# Substitutions at an antibody interface with a KfrA domain protein

The surface covered by the antibody Fv ran from the target's N-terminal loop along the adjoining helix and onto neighbouring helices and loops, mixing hydrophobic patches with several glutamates. The target was a KfrA N-terminal DNA-binding domain-containing protein from Brevundimonas.

Target sequence: MTFRPTTLERAYQLAESGACRTVGEVKQALKSEGYERIQDALYGSTITTALRKLCQENWVSPPETAEL

Starting design: VH: QVQLVESGGGVVRPGRSLRLSCAASGFNFSDKSMNWVRQAPGKGLEWVAYISVFSLYIYYRDSVKGRFTISRDDSKNTLYLQMNSLRTEDTAVYYCARLVVPPKPAPGLLNDKFVWGLGTTVTVSS VL: DIVMTQSPLSLSVTPGEPASISCRSSQSLQDANGNSYLDWYLQKPGHSPQLLIYLASNRASGVPDRFSGSGSGTEYTLKISRVEAEDVGVYYCMQNFYWPYTFGQGTKLEIK

In silico complex, binder last:
């Protein structure tokens, strides 16, 4: 069986990537990737808490630009 | 210093079981999805199974569904593959691996954390 | 399953010459933002695979800049601008957009 990442699965991928600081940024990325019904897919405190922890644990601040 | 080390391979007859382990070190294992990939002798790579963070999503290739079970113990930084009802076509080197899935990883995130293990050999023969 | 087709399956290259390996997928690997979920791996003789390129065009850390990836949709290419002896092995493309993840058949690169 062949299928694309679901909205919730993609949310965890984004949080794991380190590219998102907050759950709000995960939702913004999902919206920009064309996912629909994001609020329904990410419903509940358990899901939101898990995503927040992943963002916090994996977030990497952009490096400061070296001065020339 | 990211390291994945598989164990539990061996020689068994068809129909028997084996349990593979993959010990992880050098990264935060509990925050990473994990995979098993196998390679039959002289053949290409074949993805076997995936387990997400928090074990929320688990996927298998069709040929192993119902026979293999992937699991993780985050307190031990260890990934497992329980292989039941083994067949000769399951003969392969089995790797645990962290495969890249993010569309835009943060700078430095990929440097130490997207590695494959050394492999463990499973031979199923009569 | 998404079929990944590599070409050529075997490649013999004189040191210092370029090499090119193509990978075609049976369906598009691009999301709505244009990200292509296509990775390249090298398996050197006697070793486990190592990541070379992720998301079609990004080099993994420690990978020399003579390796480059390109492509979109269903067609992807790995190029080595100047082949060195350490580049021998089997190259695999892999898609990770659809379940199940699937690999190409591999391309064996040898030095003449």
């Amino acid at each position: 069986m062949t299928f694309r990442p679901t909205t919730l699965e993609r949310a965890y991928q984004l949080a794991e990537s380190g590219a998102c600081r907050t759950v709000g940024e995960v939702k913004q990325a999902l919206k920009s990737e064309g996912y629909e019904r994001i609020q329904d897919a990410l419903y509940g405190s358990t899901i939101t808490t898990a995503l927040r922890k992943l963002c916090q644990e994996n977030w990497v601040s952009p490096p400061e630009t070296a001065e020339l | 210093q990211v390291q994945l080390v598989e164990s539990g391979g061996g020689v068994v007859r068809p129909g028997r079981s084996l349990r593979l382990s993959c010990a992880a070190s050098g990264f935060n294992f509990s925050d990473k999805s994990m995979n098993w990939v196998r390679q039959a002798p002289g053949k290409g790579l074949e993805w076997v199974a995936y387990i997400s963070v928090f074990s929320l999503y688990i996927y298998y290739r069709d040929s192993v569904k119902g026979r293999f079970t992937i699991s993780r113990d985050d307190s031990k930084n260890t990934l497992y593959l329980q292989m039941n009802s083994l067949r000769t076509e399951d003969t392969a080197v089995y790797y645990c691996a962290r495969l890249v899935v993010p569309p835009k990883p943060a700078p430095g995130l990929l440097n130490d954390k997207f590695v494959w293990g050394l492999g463990t050999t499973v031979t199923v023969s009569s | 399953d998404i079929v990944m087709t590599q070409s050529p399956l075997s490649l013999s290259v004189t040191p210092g010459e370029p090499a090119s390996i193509s990978c075609r997928s049976s369906q598009s690997l691009q999301d709505a933002n244009g990200n292509s979920y296509l990775d390249w791996y090298l398996q050197k003789p006697g070793h486990s695979p190592q990541l070379l390129i992720y998301l079609a065009s990004n080099r993994a850390s420690g990978v020399p800049d003579r390796f480059s990836g390109s492509g979109s949709g269903t067609e992807y290419t790995l190029k080595i601008s100047r082949v060195e002896a350490e580049d021998v092995g089997v190259y695999y493309c892999m898609q990770n957009f659809y379940w199940p993840y699937t690999f190409g058949q591999g391309t064996k690169l040898e030095i003449k």

All structures, and the effect of every substitution, were computed rather than measured. Binder residues are labelled heavy or light and numbered sequentially along each chain, not by an antibody scheme.

## The N-terminal loop and adjoining helix

The first candidate, heavy Y59I/light Y98R, was predicted to bind less tightly than the starting design, which remained the running best. Heavy Tyr59 in CDR-H2 had lain against target Phe3 and Glu9, while light Tyr98 in CDR-L3 had covered target Thr2 to Arg4 and hydrogen-bonded to Arg4. The variant could not be placed reliably, so lost aromatic packing and repulsion between arginines were only possible explanations.

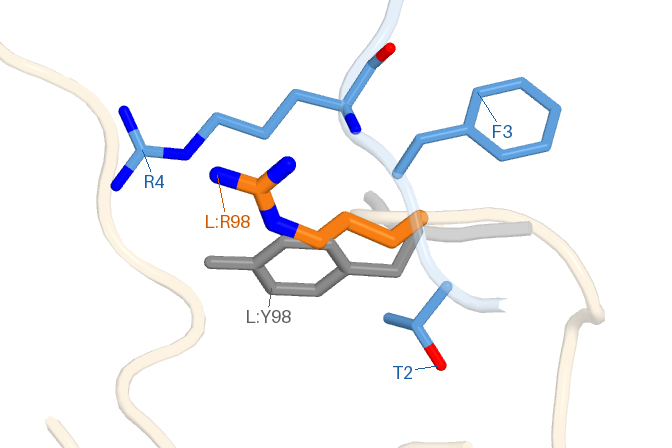
Light Y98R is laid onto the earlier pose beside target Thr2, Phe3 and Arg4, with the old side chain gray, the new one orange and the target blue. Only one of the repeated predictions is pictured each time, with dashes for its possible hydrogen bonds; the description keeps to bonds found in a majority of the models.

With heavy L109Y/light Y98I adopted, the target was expected to be held far more tightly, and this candidate became the running best. In CDR-H3, heavy Leu109 had only grazed target Ser17 and Gly18, whereas the tyrosine rested on target Val60. Light Ile98 kept the packing along target Thr2 to Arg4 without the hydrogen bond. Light Asn33 gained a backbone hydrogen bond to target Ser32, and light Ile2 left target Thr2. Better nonpolar fit plausibly helped, although neither substitution could be credited alone.

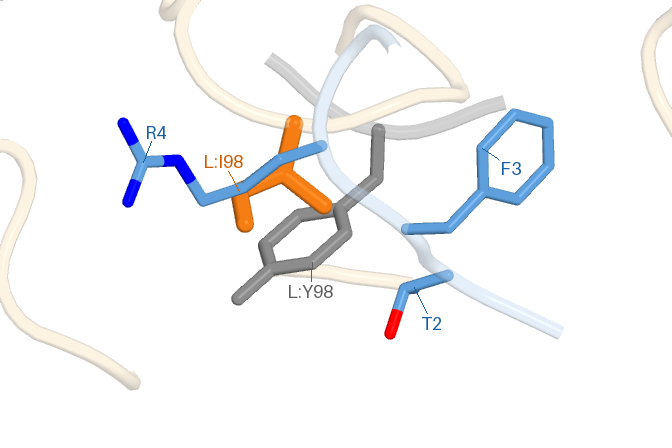
Light Y98I is shown against target Thr2, Phe3 and Arg4.

The heavy S33N mutant was computed to bind far less avidly than the running best. Heavy Ser33 in CDR-H1 had hydrogen-bonded to target Glu16 through both backbone and side chain. No dependable arrangement emerged for asparagine, which may have been too long to reproduce the hydroxyl's geometry.

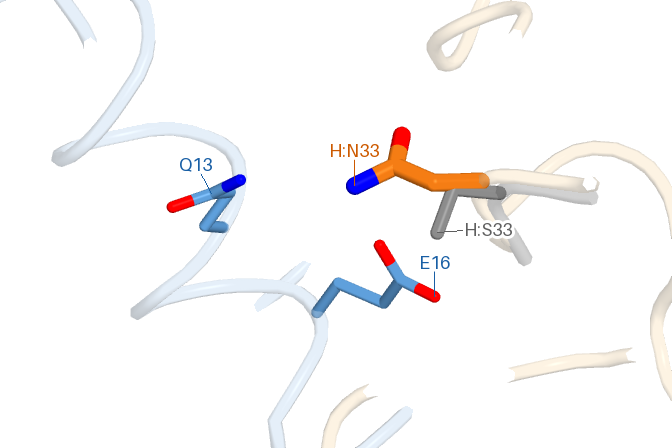
Heavy S33N is laid onto the earlier pose near target Gln13 and Glu16.

The heavy Y50L/Y57W variant, altered in CDR-H2, also bound far less tightly in the prediction. Heavy Tyr50 had brushed target Glu9 and Gln13, and leucine made no lasting contact. Heavy Trp57 packed against target Glu9 and Tyr12 but lacked the tyrosine's hydrogen bond to the Glu9 backbone, a loss that the larger ring perhaps could not offset.

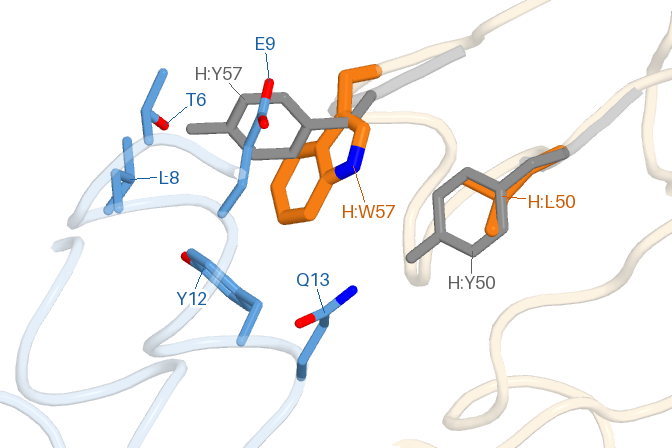
Heavy Y50L/Y57W is shown with target Leu8, Glu9, Tyr12 and Gln13.

## CDR-L1 and target Glu33

Adopting heavy L56K/light D31E was predicted to weaken the hold greatly. Heavy Leu56 in CDR-H2 had rested on target Tyr12, and light Asp31 against the like-charged target Glu33. The binder took a different pose, with the lysine skimming target Ser17 and the glutamate meeting target Arg52 and hydrogen-bonding to the backbone of target Val23. Placing a charge at a hydrophobic contact may have contributed.

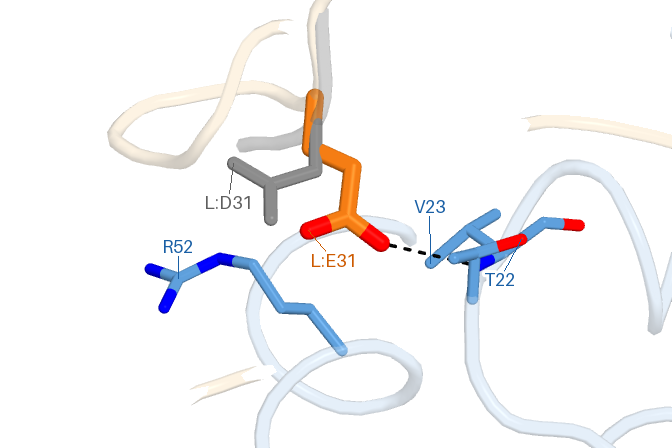
Light D31E is shown near target Thr22, Val23 and Arg52, with the old binder laid onto the new pose.

The heavy Y109R/light Y37R mutant was expected to bind far less avidly. Heavy Arg109 retained little of the tyrosine's packing on target Val60. Light Tyr37 had lightly touched target Arg10 and Glu33, and its replacement formed a salt bridge with the glutamate while approaching the arginine's positive charge. Light Asp31 and Ile98 also lost packing on target Glu33 and Arg4, respectively. Repulsion and poorer packing probably outweighed the new bridge.

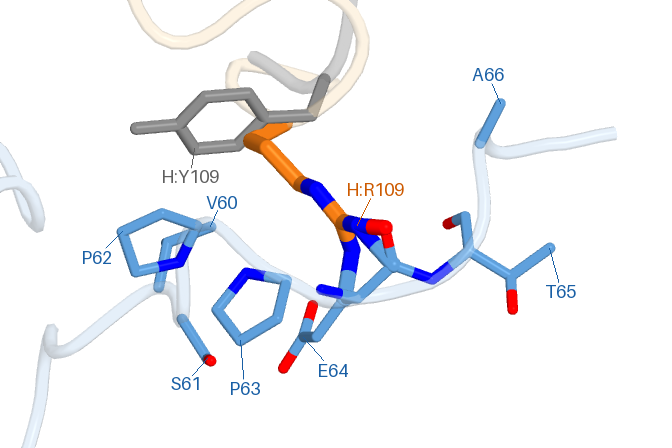
Heavy Y109R is shown beside target Val60 to Ala66.

The light D31N candidate was modelled as binding far less tightly than the running best. It removed a negative charge beside target Glu33, which might have seemed helpful, yet it yielded no trustworthy pose. The contacts did not explain this result.

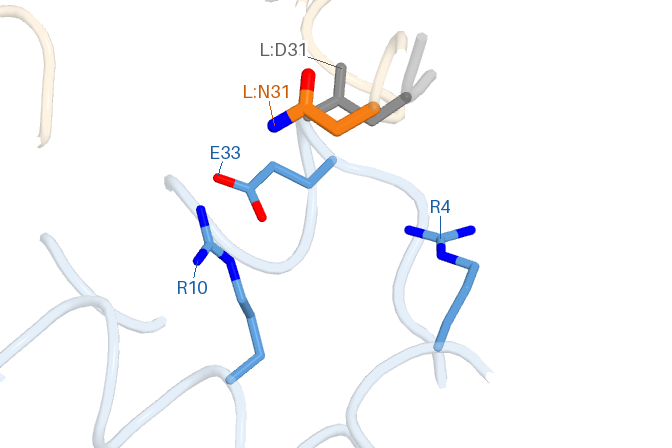
Light D31N is laid onto the earlier pose near target Arg4, Arg10 and Glu33.

## The base of CDR-H3 and target Glu16

With heavy R98N/light Y101L, the predicted hold on the target was far weaker. Heavy Arg98 had formed a salt bridge with target Glu16, whereas light Tyr101 in CDR-L3 had scarcely reached target Gln13. The new complex was uncertain, but neutral asparagine could not have preserved the charge pairing.

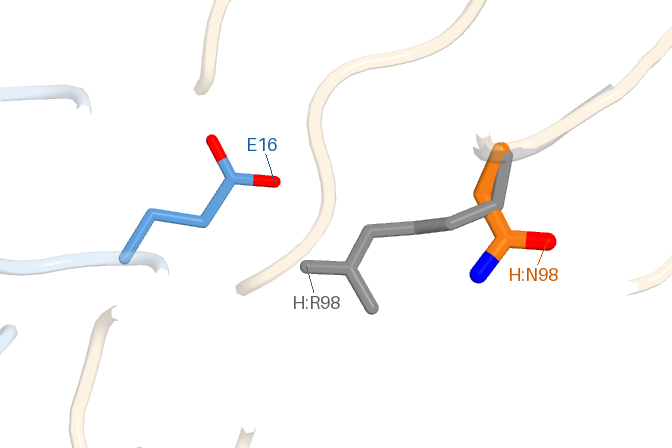
Heavy R98N is laid onto the earlier pose beside target Glu16.

The single mutant heavy R98H was likewise expected to bind far less avidly. It too lacked a reliable pose. Histidine is shorter than arginine and mostly uncharged, so the result suggested that target Glu16 needed a long, positive partner here.

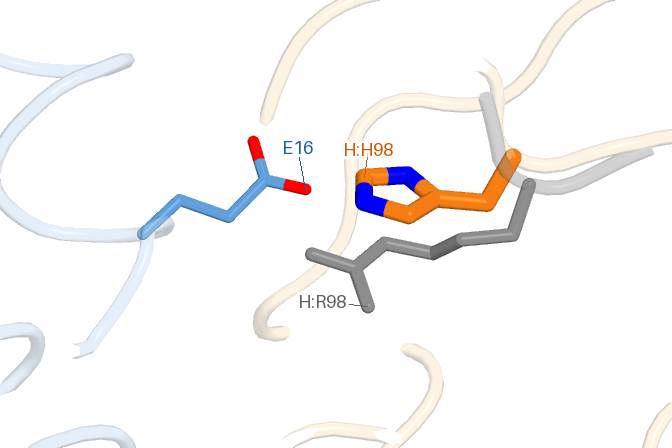
Heavy R98H is overlaid on the earlier pose next to target Glu16.

## The CDR-H2 face

The heavy Y50N/V53N variant was computed to bind far less tightly. Heavy Val53 had packed against target Tyr12 and Leu54, but asparagine kept only Leu54, while heavy position 50 exchanged marginal contacts with target Glu9 and Gln13 for another with Glu16. The pose shifted, heavy Phe54 left target Tyr12, and light Trp99 lost its hydrogen bond to target Glu9. Small polar side chains apparently suited this face poorly.

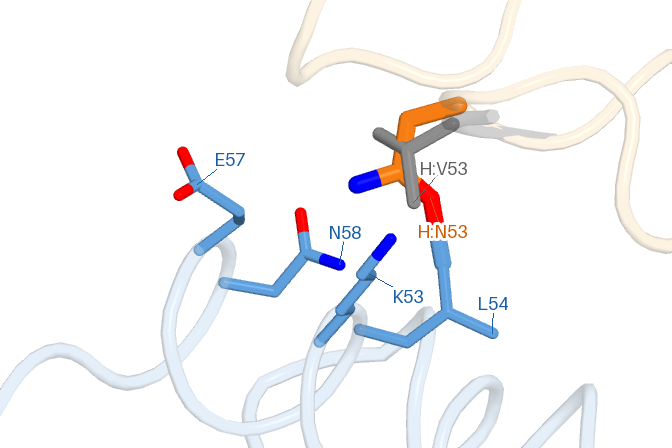
Heavy V53N is shown near target Leu54, Glu57 and Asn58, with the old binder laid onto the new pose.

Introducing heavy L56R/V101W was predicted to loosen the hold considerably. In a shifted pose, heavy Arg56 traded the leucine's packing on target Tyr12 for a hydrogen bond to the target Ser17 backbone. In CDR-H3, heavy Val101 had grazed target Arg10 and Ser17, and tryptophan merely grazed target Arg21. Heavy Asp31 and light Phe97 lost packing on target Leu54 and Arg4, respectively. Both positive replacements of heavy Leu56 thus accompanied displacement, though neither was tested alone.

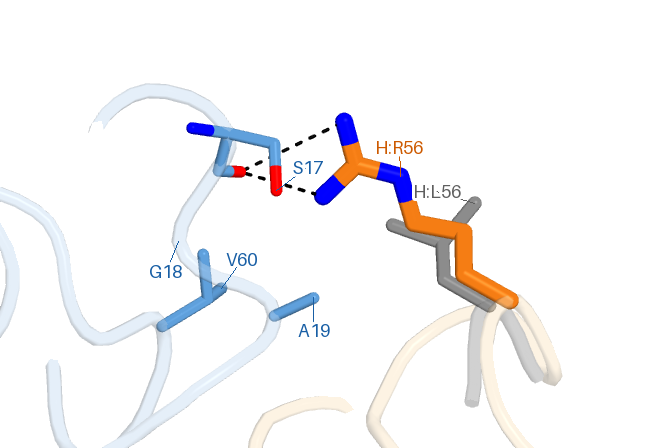
Heavy L56R is shown near target Ser17, Gly18 and Ala19, with the old binder laid onto the new pose.

The heavy Y59F/L110P mutant was expected to bind far less avidly. Heavy Tyr59 had packed against target Phe3 and Glu9 and hydrogen-bonded to the latter, while heavy Leu110 had no persistent target contact. No convincing pose was obtained, and either the missing hydroxyl or a proline constraint on CDR-H3 could have been responsible.

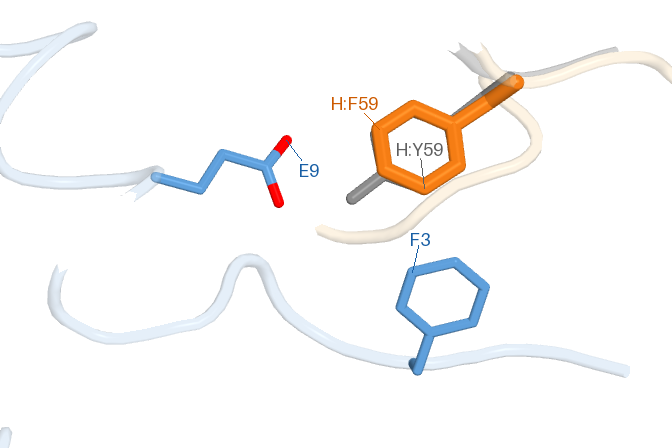
Heavy Y59F is laid onto the earlier pose beside target Phe3 and Glu9.

## The CDR-H3 tip and the interface rim

The heavy A106L candidate was predicted to bind more tightly and became the running best. Alanine had made no stable target contact, whereas leucine reached target Ala19. Heavy Lys104 also settled against Ala19, and heavy Pro107 replaced heavy Tyr109 on target Val60. The larger hydrophobic side chain seemed to seat the CDR-H3 tip against these target loops.

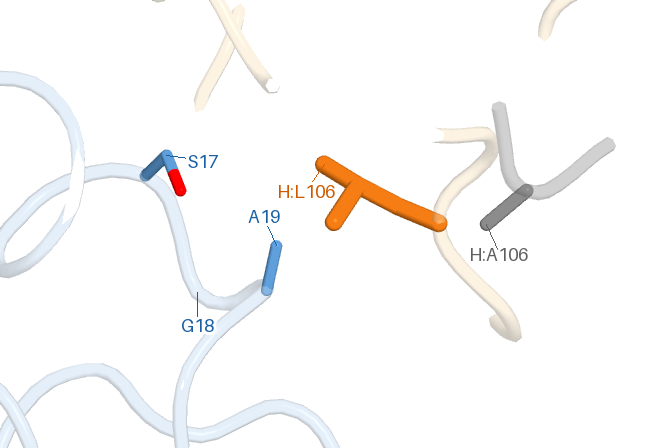
Heavy A106L is shown with target Ser17, Gly18 and Ala19.

With heavy Y57F/K104E, the target was expected to be held far more weakly. Heavy Phe57 lay against target Leu8, Glu9 and Tyr12 but, like tryptophan earlier, lacked the hydrogen bond to the Glu9 backbone. Heavy Glu104 and Leu106 were both disengaged from target Ala19, heavy Val101 lost a backbone hydrogen bond to target Arg10, and heavy Pro105 replaced Pro107 on target Val60. The cost of the hydroxyl could not be separated from that of the rearranged loop.

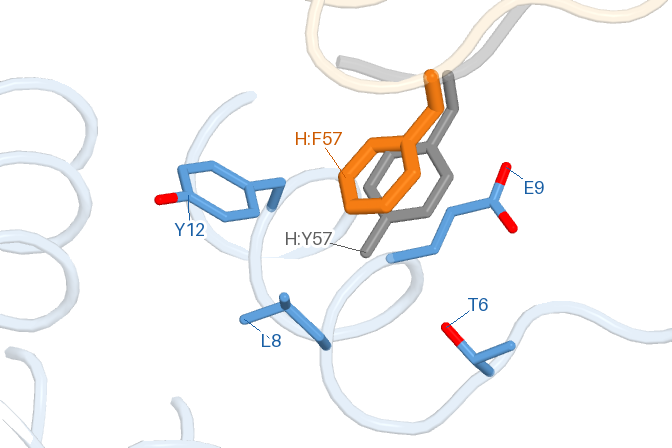
Heavy Y57F is shown with target Leu8, Glu9 and Tyr12.

The heavy D31M/light A32P mutant was computed to bind about as avidly as the running best, which was retained. In CDR-H1, methionine removed a like charge near target Glu57, packed against target Leu54 and Glu57, and made a backbone hydrogen bond to target Asn58. Target Glu57 also gained packing from heavy Asn28 and a salt bridge with heavy Lys32. In CDR-L1, proline touched target Glu33 as alanine had. The added contacts left the unchanged outcome unexplained.

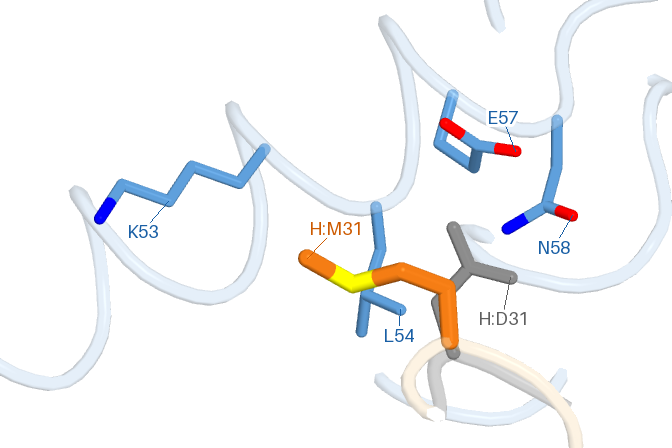
Heavy D31M is shown with target Leu54, Glu57 and Asn58.

## The interface as a whole

The best design overall carried heavy A106L/L109Y and light Y98I. It had a confidently modelled interface and was predicted to bind far more tightly than the start.

Final design: VH: QVQLVESGGGVVRPGRSLRLSCAASGFNFSDKSMNWVRQAPGKGLEWVAYISVFSLYIYYRDSVKGRFTISRDDSKNTLYLQMNSLRTEDTAVYYCARLVVPPKPLPGYLNDKFVWGLGTTVTVSS VL: DIVMTQSPLSLSVTPGEPASISCRSSQSLQDANGNSYLDWYLQKPGHSPQLLIYLASNRASGVPDRFSGSGSGTEYTLKISRVEAEDVGVYYCMQNFIWPYTFGQGTKLEIK

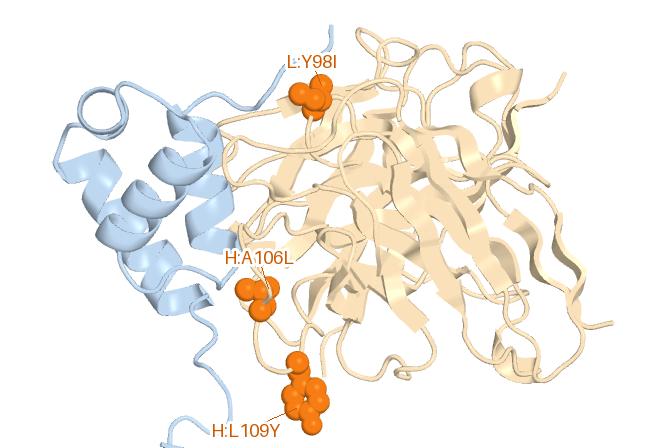
The final complex is shown with the target pale blue, the binder pale orange and the side chains differing from the start as orange spheres.

The predictions favored a small hydroxyl at heavy 33 and arginine at heavy 98 for target Glu16, together with aspartate at light 31 and leucine at heavy 106, the latter against target Ala19. Less directly, paired substitutions supported hydrogen-bonding tyrosines at heavy 57 and 59 for target Glu9, tyrosine at heavy 50, and aliphatic residues at heavy 53 and 56 around target Tyr12. Isoleucine at light 98, along the target's N-terminal loop, was favored in combination with tyrosine at heavy 109. The predictions argued against placing charges at these packing positions, removing the hydroxyls that met target glutamates, or assuming that relief of a like-charge contact would improve binding.